The binder covers a mostly helical surface on the antitoxin subunit of a toxin-antitoxin system from the Bacteroidota/Chlorobiota group. Acidic and basic side chains lie among nonpolar ones here, and the binder, a nanobody, reaches them with its CDR loops.

Target sequence: MSNGILINMFMDINESLDLIQKRFSKISSYSDFIINEDGLEKLDSISMRLQVIGETLKKISNSSPYFLEKYDEIEWKKIIGLRDIISHNYFDIDAEIIFDICENHIPNLSKAVSKILSEIKE

Starting nanobody: QVQLVEYGGGSVQAGGYLRLSCVASGSTIRGYTMGWYRQAPGKERELVASIDILSFEKYADSVKGRFTISRDNAKNTVYLQMNSLKPEDTAVYYCAAWRGSRRDLAYWGQGTQVTVSS

The two are predicted to dock like this:
């Protein structure tokens, strides 16, 4: 995979992480996702972005298998599991699962992706 | 409401191995961080290992490299493989389940005794 394609893929991941963090900033508990239409819209948006991140990381892993190994502060195989957090259809979204991911995994992933982008562009 | 039942405790000689399982009912464990705690007589209960919803694992320093936590969400079960057992691993082992970082709101099993003789 060319360096330019790899940069673009990480830029896409970073954009999705920024959107997730913006949407999650107003969420204090999993119930905030389900109490009204605004929360449900955030749940849907965040869930789609998480799935896109997982799919994009899988593509990077397949085409540049040694690149991710350089950034071993992230267990990439487990993060690629974001592909499978929701079912193959959108209607099985679990707000508690999405909340836990946003709270416990997204900040570290965002930090790692920012580091990768700063280093790969040098 | 999650009910947790531990299996697999027993007596074993030092250097041996045991595999604990924790079967959950009442709700799926998919949304829970799962953990194993232990408590020896006269000591405080301590977290031994935990595994979160993406299967990220954490271990107490005293068991790193010897114990492995795993989860099978389809079977609603969490495991603790304990290798190279030492007498100081003797304790009652408890399974626990909690959301995110809210350990004070955990559901607990009844515990299973592990005894390691020299």
């Amino acid at each position: 995979m060319s360096n330019g394609i790899l940069i673009n893929m990480f830029m896409d991941i970073n954009e999705s992480l920024d959107l997730i963090q913006k949407r999650f900033s107003k969420i204090s508990s999993y119930s905030d996702f389900i109490i009204n239409e605004d929360g449900l819209e955030k749940l849907d948006s965040i869930s789609m972005r998480l799935q896109v991140i997982g799919e994009t990381l899988k593509k990077i892993s397949n085409s540049s298998p040694y690149f991710l190994e350089k950034y071993d502060e992230i267990e990439w195989k487990k993060i690629i599991g974001l592909r499978d957090i929701i079912s193959h259809n959108y209607f099985d979204i679990d707000a508690e699962i999405i909340f836990d991911i946003c709270e416990n995994h997204i900040p570290n992933l965002s930090k790692a992706v920012s580091k990768i982008l700063s280093e790969i562009k040098e | 409401q999650v009910q947790l039942v531990e299996y697999g405790g027993g007596s074993v000689q030092a250097g041996g191995y045991l595999r604990l399982s924790c079967v959950a009912s009442g709700s799926t464990i998919r949304g829970y961080t799962m953990g194993w705690y232990r408590q020896a007589p006269g000591k405080e209960r301590e977290l031994v290992a935990s595994i979160d919803i993406l299967s990220f694992e954490k271990y107490a320093d005293s068991v790193k490299g010897r114990f492995t936590i795993s989860r099978d969400n389809a079977k609603n079960t969490v495991y603790l493989q304990m290798n190279s057992l030492k007498p100081e691993d003797t304790a009652v082992y408890y399974c626990a389940a909690w959301r995110g970082s809210r350990r004070d709101l955990a559901y607990w099993g009844q515990g299973t005794q592990v005894t390691v003789s020299s």

Residues are numbered sequentially along each chain, not by an antibody scheme. Every structure and every effect on binding here is computed, not measured.

## Variant 1: all three loops

We begin with Gly31Pro/Ile53Phe/Gly100Asn. Gly31 grazes the target's Ile97, Ile53 rests against it, and Gly100 just reaches the target's Asp100. For binding, the combination is predicted to be highly beneficial, and it becomes the best design so far.

Pro31 now packs against target Ile97, Phe53 spans Ile97 and Ile101, and Asn100 hydrogen-bonds to Asp100. Binder Leu54 also reaches target Gly81, while binder Ser101 engages Tyr30 and Glu96. Added nonpolar contact and hydrogen bonding plausibly help, but no single mutation can take the credit.

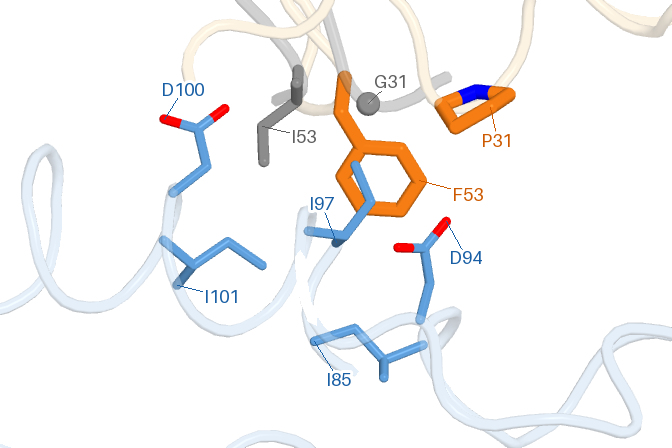
Ile53Phe and Gly31Pro near target Ile97 and Ile101, with old side chains gray, new ones orange and target residues blue. Here and below, any dashes link polar atoms that lie close in one sampled model; the discussion ignores those that don't recur across predictions.

## Variant 2: position 56

Phe56Pro replaces a CDR2 ring that lies against target Glu75, Lys78, Ile79 and His105. The prediction is a large step back from the best design so far. No reliable pose emerges. Proline probably cannot cover the same surface, and it also constrains the backbone.

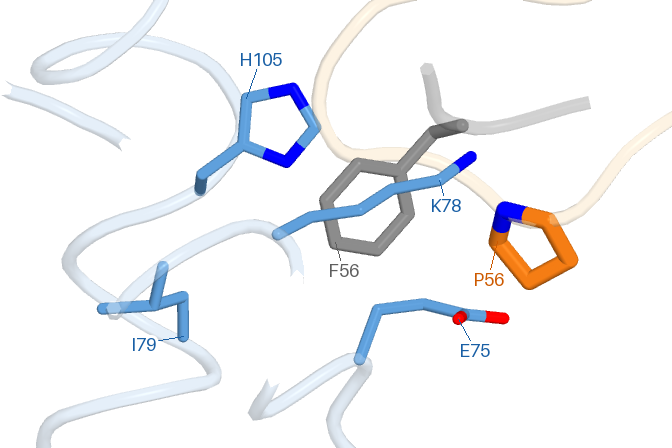
Phe56Pro beside target Glu75, Lys78, Ile79 and His105.

## Variant 3: position 56

Phe56Lys puts a flexible, charged chain in place of that ring. On this prediction, binding would be much weaker. The placement is again uncertain, but lysine lacks the flat nonpolar face and would bring positive charge near target Lys78.

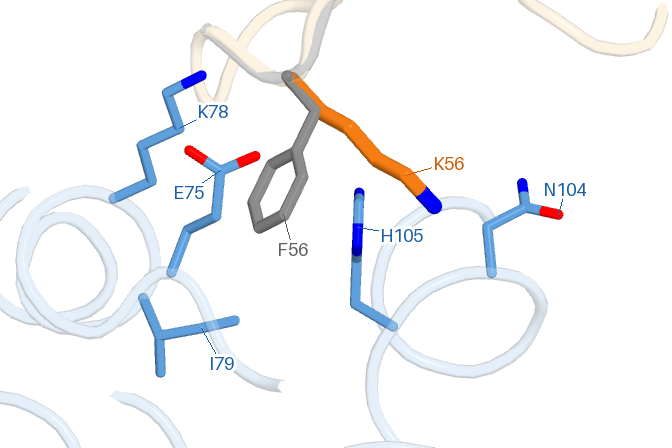
Phe56Lys overlaid on the earlier design's pose, near target Glu75, Lys78 and His105.

## Variant 4: all three loops

In Arg30Thr/Phe53Val/Arg99Lys, binder Arg30 starts out brushing target His88, Phe53 covers Ile97 and Ile101, and Arg99 forms salt bridges with Asp94 and Glu96. Together the mutations disfavor binding in the model.

Thr30 makes no lasting contact, Val53 only skims the target, and Lys99 keeps the bridge to Glu96 alone. Reduced packing and the missing bridge could both contribute.

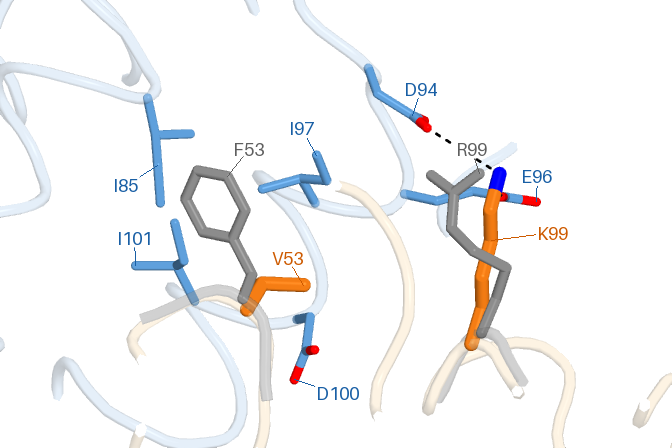
Arg99Lys and Phe53Val near target Asp94, Glu96, Ile97 and Ile101.

## Variant 5: position 103

Arg103Asn changes a CDR3 residue that has no persistent contact with the target. Its computed effect on binding is beneficial, so it is carried forward with the mutations of variant 1.

Asn103 makes no stable contact either. Nearby, binder Ser101 trades its earlier hydrogen bond to target Glu96 for bonds to the backbone of Glu96 and Asp100. The gain may therefore be indirect, through the way the loop settles.

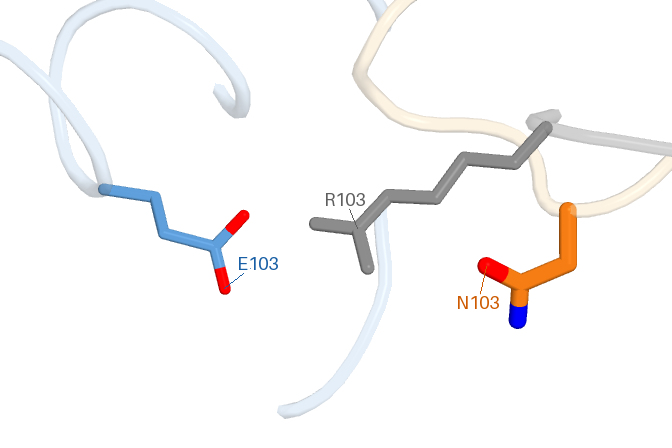
Arg103Asn in the binder, shown with target Glu103.

## Variant 6: position 100

Asn100His alters the amide that packs against and hydrogen-bonds to target Asp100. The result is a large predicted regression from the best design so far. The model cannot place this variant with confidence. Histidine can donate hydrogen bonds too, so its bulk or geometry may be the obstacle.

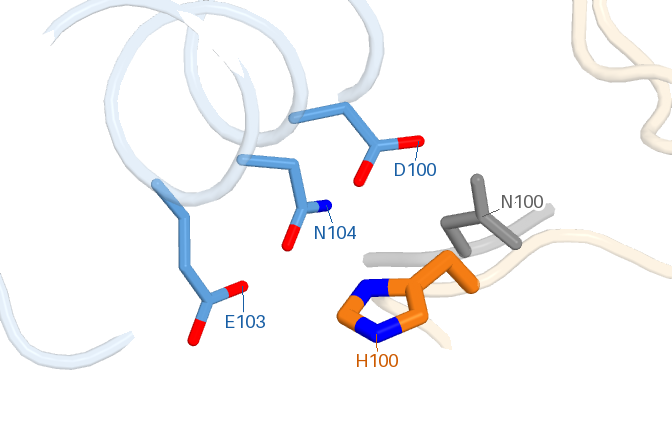
Asn100His near target Asp100, Glu103 and Asn104.

## Variant 7: position 102

Arg102Glu reverses the charge of a residue that lies against target Tyr30 and forms a salt bridge with Glu96. Binding is expected to be much weaker. There is no dependable pose, although a carboxylate facing Glu96 would presumably turn attraction into repulsion.

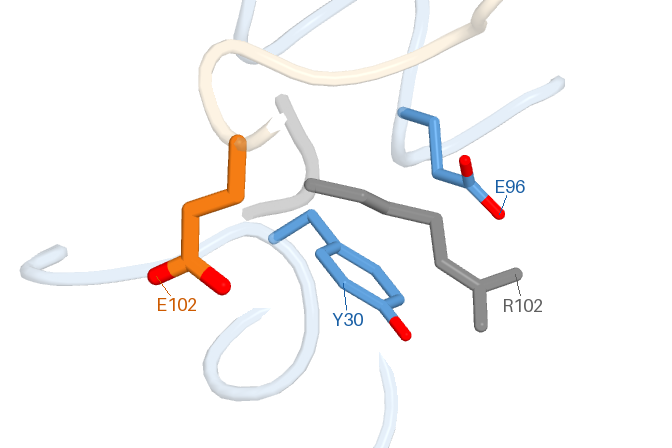
Arg102Glu overlaid on the earlier design's pose, beside target Tyr30 and Glu96.

## Variant 8: CDR2 and CDR3

Next comes Asp52Gly/Leu54Ile/Arg99Tyr. Asp52 hydrogen-bonds to target His105 while sitting near the like-charged Asp100, Leu54 contacts Gly81 and His105, and Arg99 bridges Asp94 and Glu96. This set is predicted to strongly disfavor binding.

No convincing pose is found. Glycine cannot make the side-chain hydrogen bond and tyrosine cannot make salt bridges, but we cannot apportion the loss.

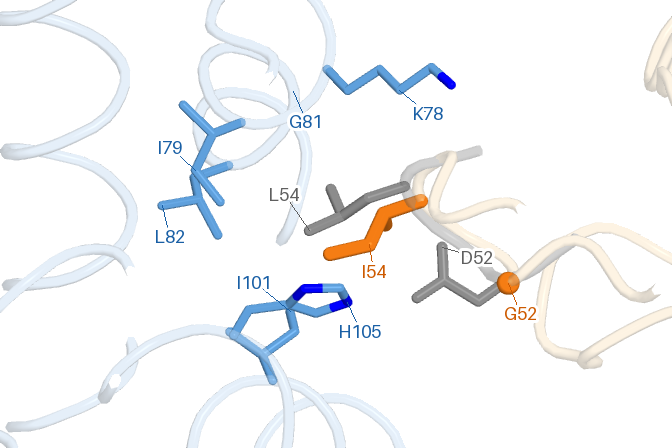
Leu54Ile and Asp52Gly overlaid on the earlier design's pose, near target Gly81, Leu82 and His105.

## Variant 9: CDR1 and CDR2

Pro31Leu/Phe56Met/Glu57Trp changes the proline on target Ile97, the ring beside Ile79, and the glutamate paired with Lys78. For modelled binding, the combination is highly detrimental.

Leu31 still meets target Ile97, but Met56 retains only His105, and Trp57 gives up the salt bridge for a glancing contact with Glu75. The CDR2 losses are the likelier cause, though they are not tested separately here.

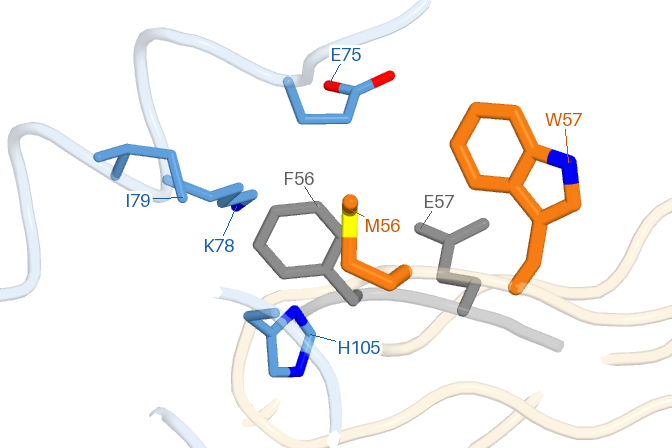
Phe56Met and Glu57Trp near target Glu75, Lys78, Ile79 and His105.

## Variant 10: CDR2 and CDR3

Consider Phe53Ile/Asn100Pro/Asp104Pro. Phe53 now rests on target Ile97, Asn100 bonds to Asp100, and binder Asp104 has no regular partner. The prediction falls far below the best design so far.

With no trustworthy pose, the cause is open. Two prolines might distort CDR3, and the smaller side chain at 53 might pack less well.

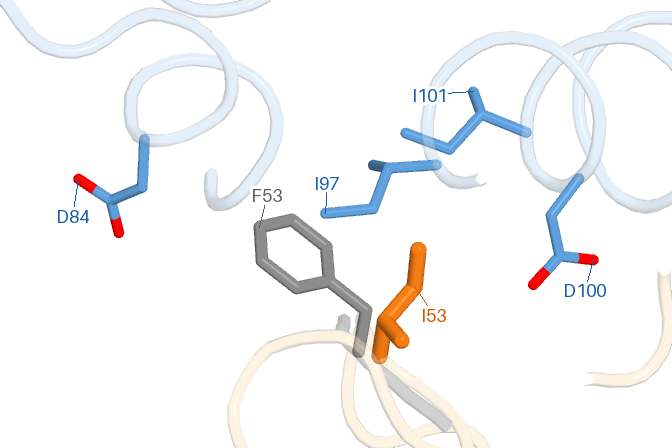
Phe53Ile near target Asp84, Ile97, Asp100 and Ile101.

## Variant 11: CDR1 and CDR2

Pro31Leu/Asp52Asn/Ser55Ile involves residues that respectively touch target Ile97, hydrogen-bond to His105, and make a backbone hydrogen bond with Lys78. These mutations would make predicted binding much weaker.

The pose is unresolved, so contacts offer no explanation. Removing the negative charge near target Asp100 is evidently not enough in this combination.

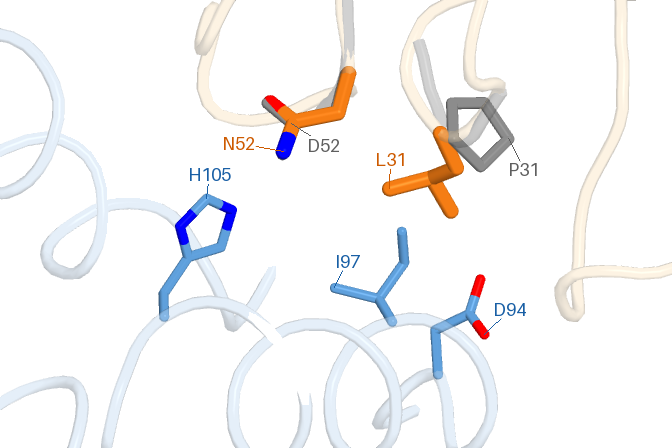
Asp52Asn and Pro31Leu overlaid on the earlier design's pose, near target Asp94, Ile97 and His105.

## Variant 12: position 101

Ser101Ile enlarges a residue that nestles against target Tyr30, Glu96 and Phe99 and hydrogen-bonds to the backbone of Glu96 and Asp100. In the model, this strongly disfavors binding.

The isoleucine touches all of these residues but makes neither hydrogen bond. Farther away, binder Glu57 loses its bridge to Lys78 and Leu54 leaves Gly81. The extra bulk may shift the whole binder.

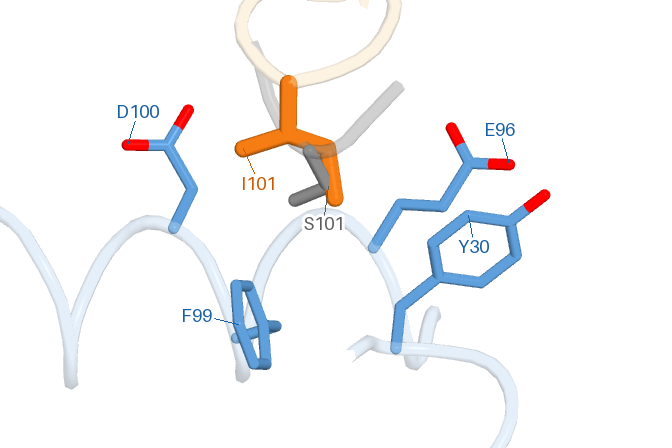
Ser101Ile among target Tyr30, Glu96, Phe99 and Asp100.

## Variant 13: CDR2 and CDR3

Asp52Glu/Ser55Arg/Arg102Lys changes the binder's partners for target His105, for Lys78, and for Tyr30 and Glu96, respectively. The predicted effect on binding is severely detrimental.

The model settles on no clear pose. Two of the mutations preserve charge but alter shape, while Arg55 would add positive charge near target Lys78. Any of them could matter.

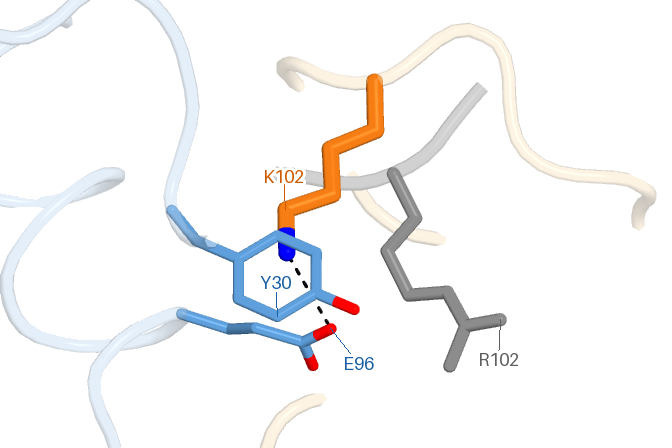
Arg102Lys, one mutation of this variant, beside target Tyr30 and Glu96.

## Variant 14: position 100

Asn100Pro, now alone, replaces the hydrogen-bond partner of target Asp100. It is a predicted regression from the best design so far, though a milder one than histidine.

Pro100 still contacts Asp100 but cannot donate a hydrogen bond, and binder Ser101 loses both bonds to the target backbone. A compact residue seems to fit here, with asparagine also supporting the polar network.

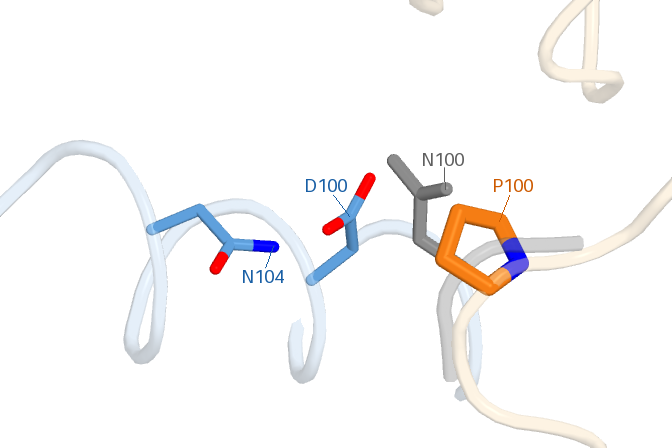
Asn100Pro near target Asp100 and Asn104.

## Variant 15: position 102

Arg102Lys by itself keeps the positive charge at the position that meets target Tyr30 and Glu96. On this prediction, binding would be far weaker.

Lys102 hardly reaches either residue, the salt bridge disappears, and binder Ser101 loses its bond to the Asp100 backbone. Since glutamate also fares poorly, the site probably needs arginine's reach and flat guanidinium group as well as its charge.

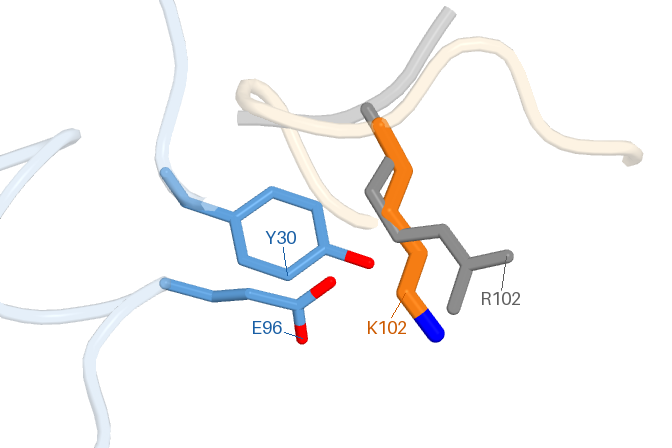
Arg102Lys alone, beside target Tyr30 and Glu96.

## Variant 16: position 56

Phe56Tyr adds a hydroxyl to the ring that contacts target Glu75, Lys78, Ile79 and His105. This is computed to strongly disfavor binding.

Tyr56 keeps Lys78 and His105 but loses Glu75 and Ile79. Binder Glu57 also loses its salt bridge, and Leu54 its contact with Gly81. Taken with proline, lysine and methionine, this suggests a snug site suited to an unsubstituted aromatic ring.

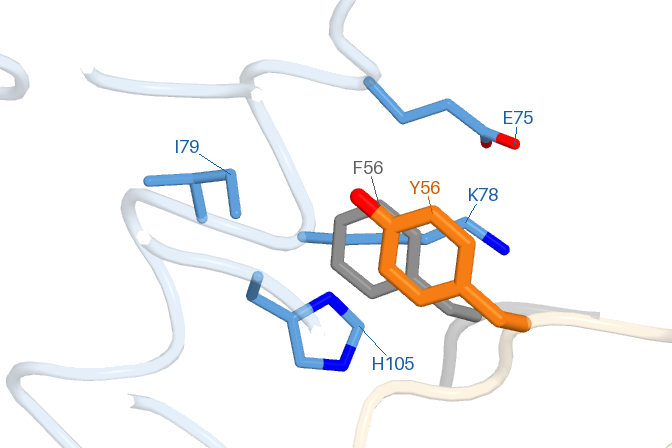
Phe56Tyr beside target Glu75, Lys78, Ile79 and His105.

## What the target asks of a binder

The best design overall is variant 5, carrying Gly31Pro/Ile53Phe/Gly100Asn/Arg103Asn. It is predicted to bind much better than the starting nanobody, with moderate confidence in the modelled interface.

Final sequence: QVQLVEYGGGSVQAGGYLRLSCVASGSTIRPYTMGWYRQAPGKERELVASIDFLSFEKYADSVKGRFTISRDNAKNTVYLQMNSLKPEDTAVYYCAAWRNSRNDLAYWGQGTQVTVSS

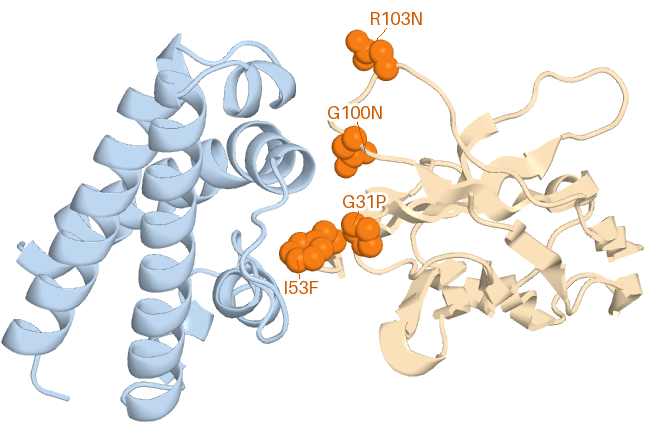
The final complex, with the target pale blue, the binder pale orange and side chains that differ from the start as orange spheres.

The predictions favor phenylalanine at binder position 56, against target Glu75, Lys78, Ile79 and His105. In CDR3 they favor an amide at 100 for target Asp100, a small hydroxyl at 101 for the target backbone, and arginine at 102 for Tyr30 and Glu96. Just outside the interface, asparagine is preferred to arginine at 103.

Other preferences are less certain because those positions change only in groups. They include nonpolar Pro31 and Phe53 on target Ile97, Leu54 against Gly81, Asp52 bonded to His105, Ser55 and Glu57 at Lys78, and Arg99 between Asp94 and Glu96.

The predictions argue against added bulk at 100 or 101, proline at 56 or 100, and negative charge at 102. Even close substitutes, tyrosine at 56 and lysine at 102, carry a large predicted cost.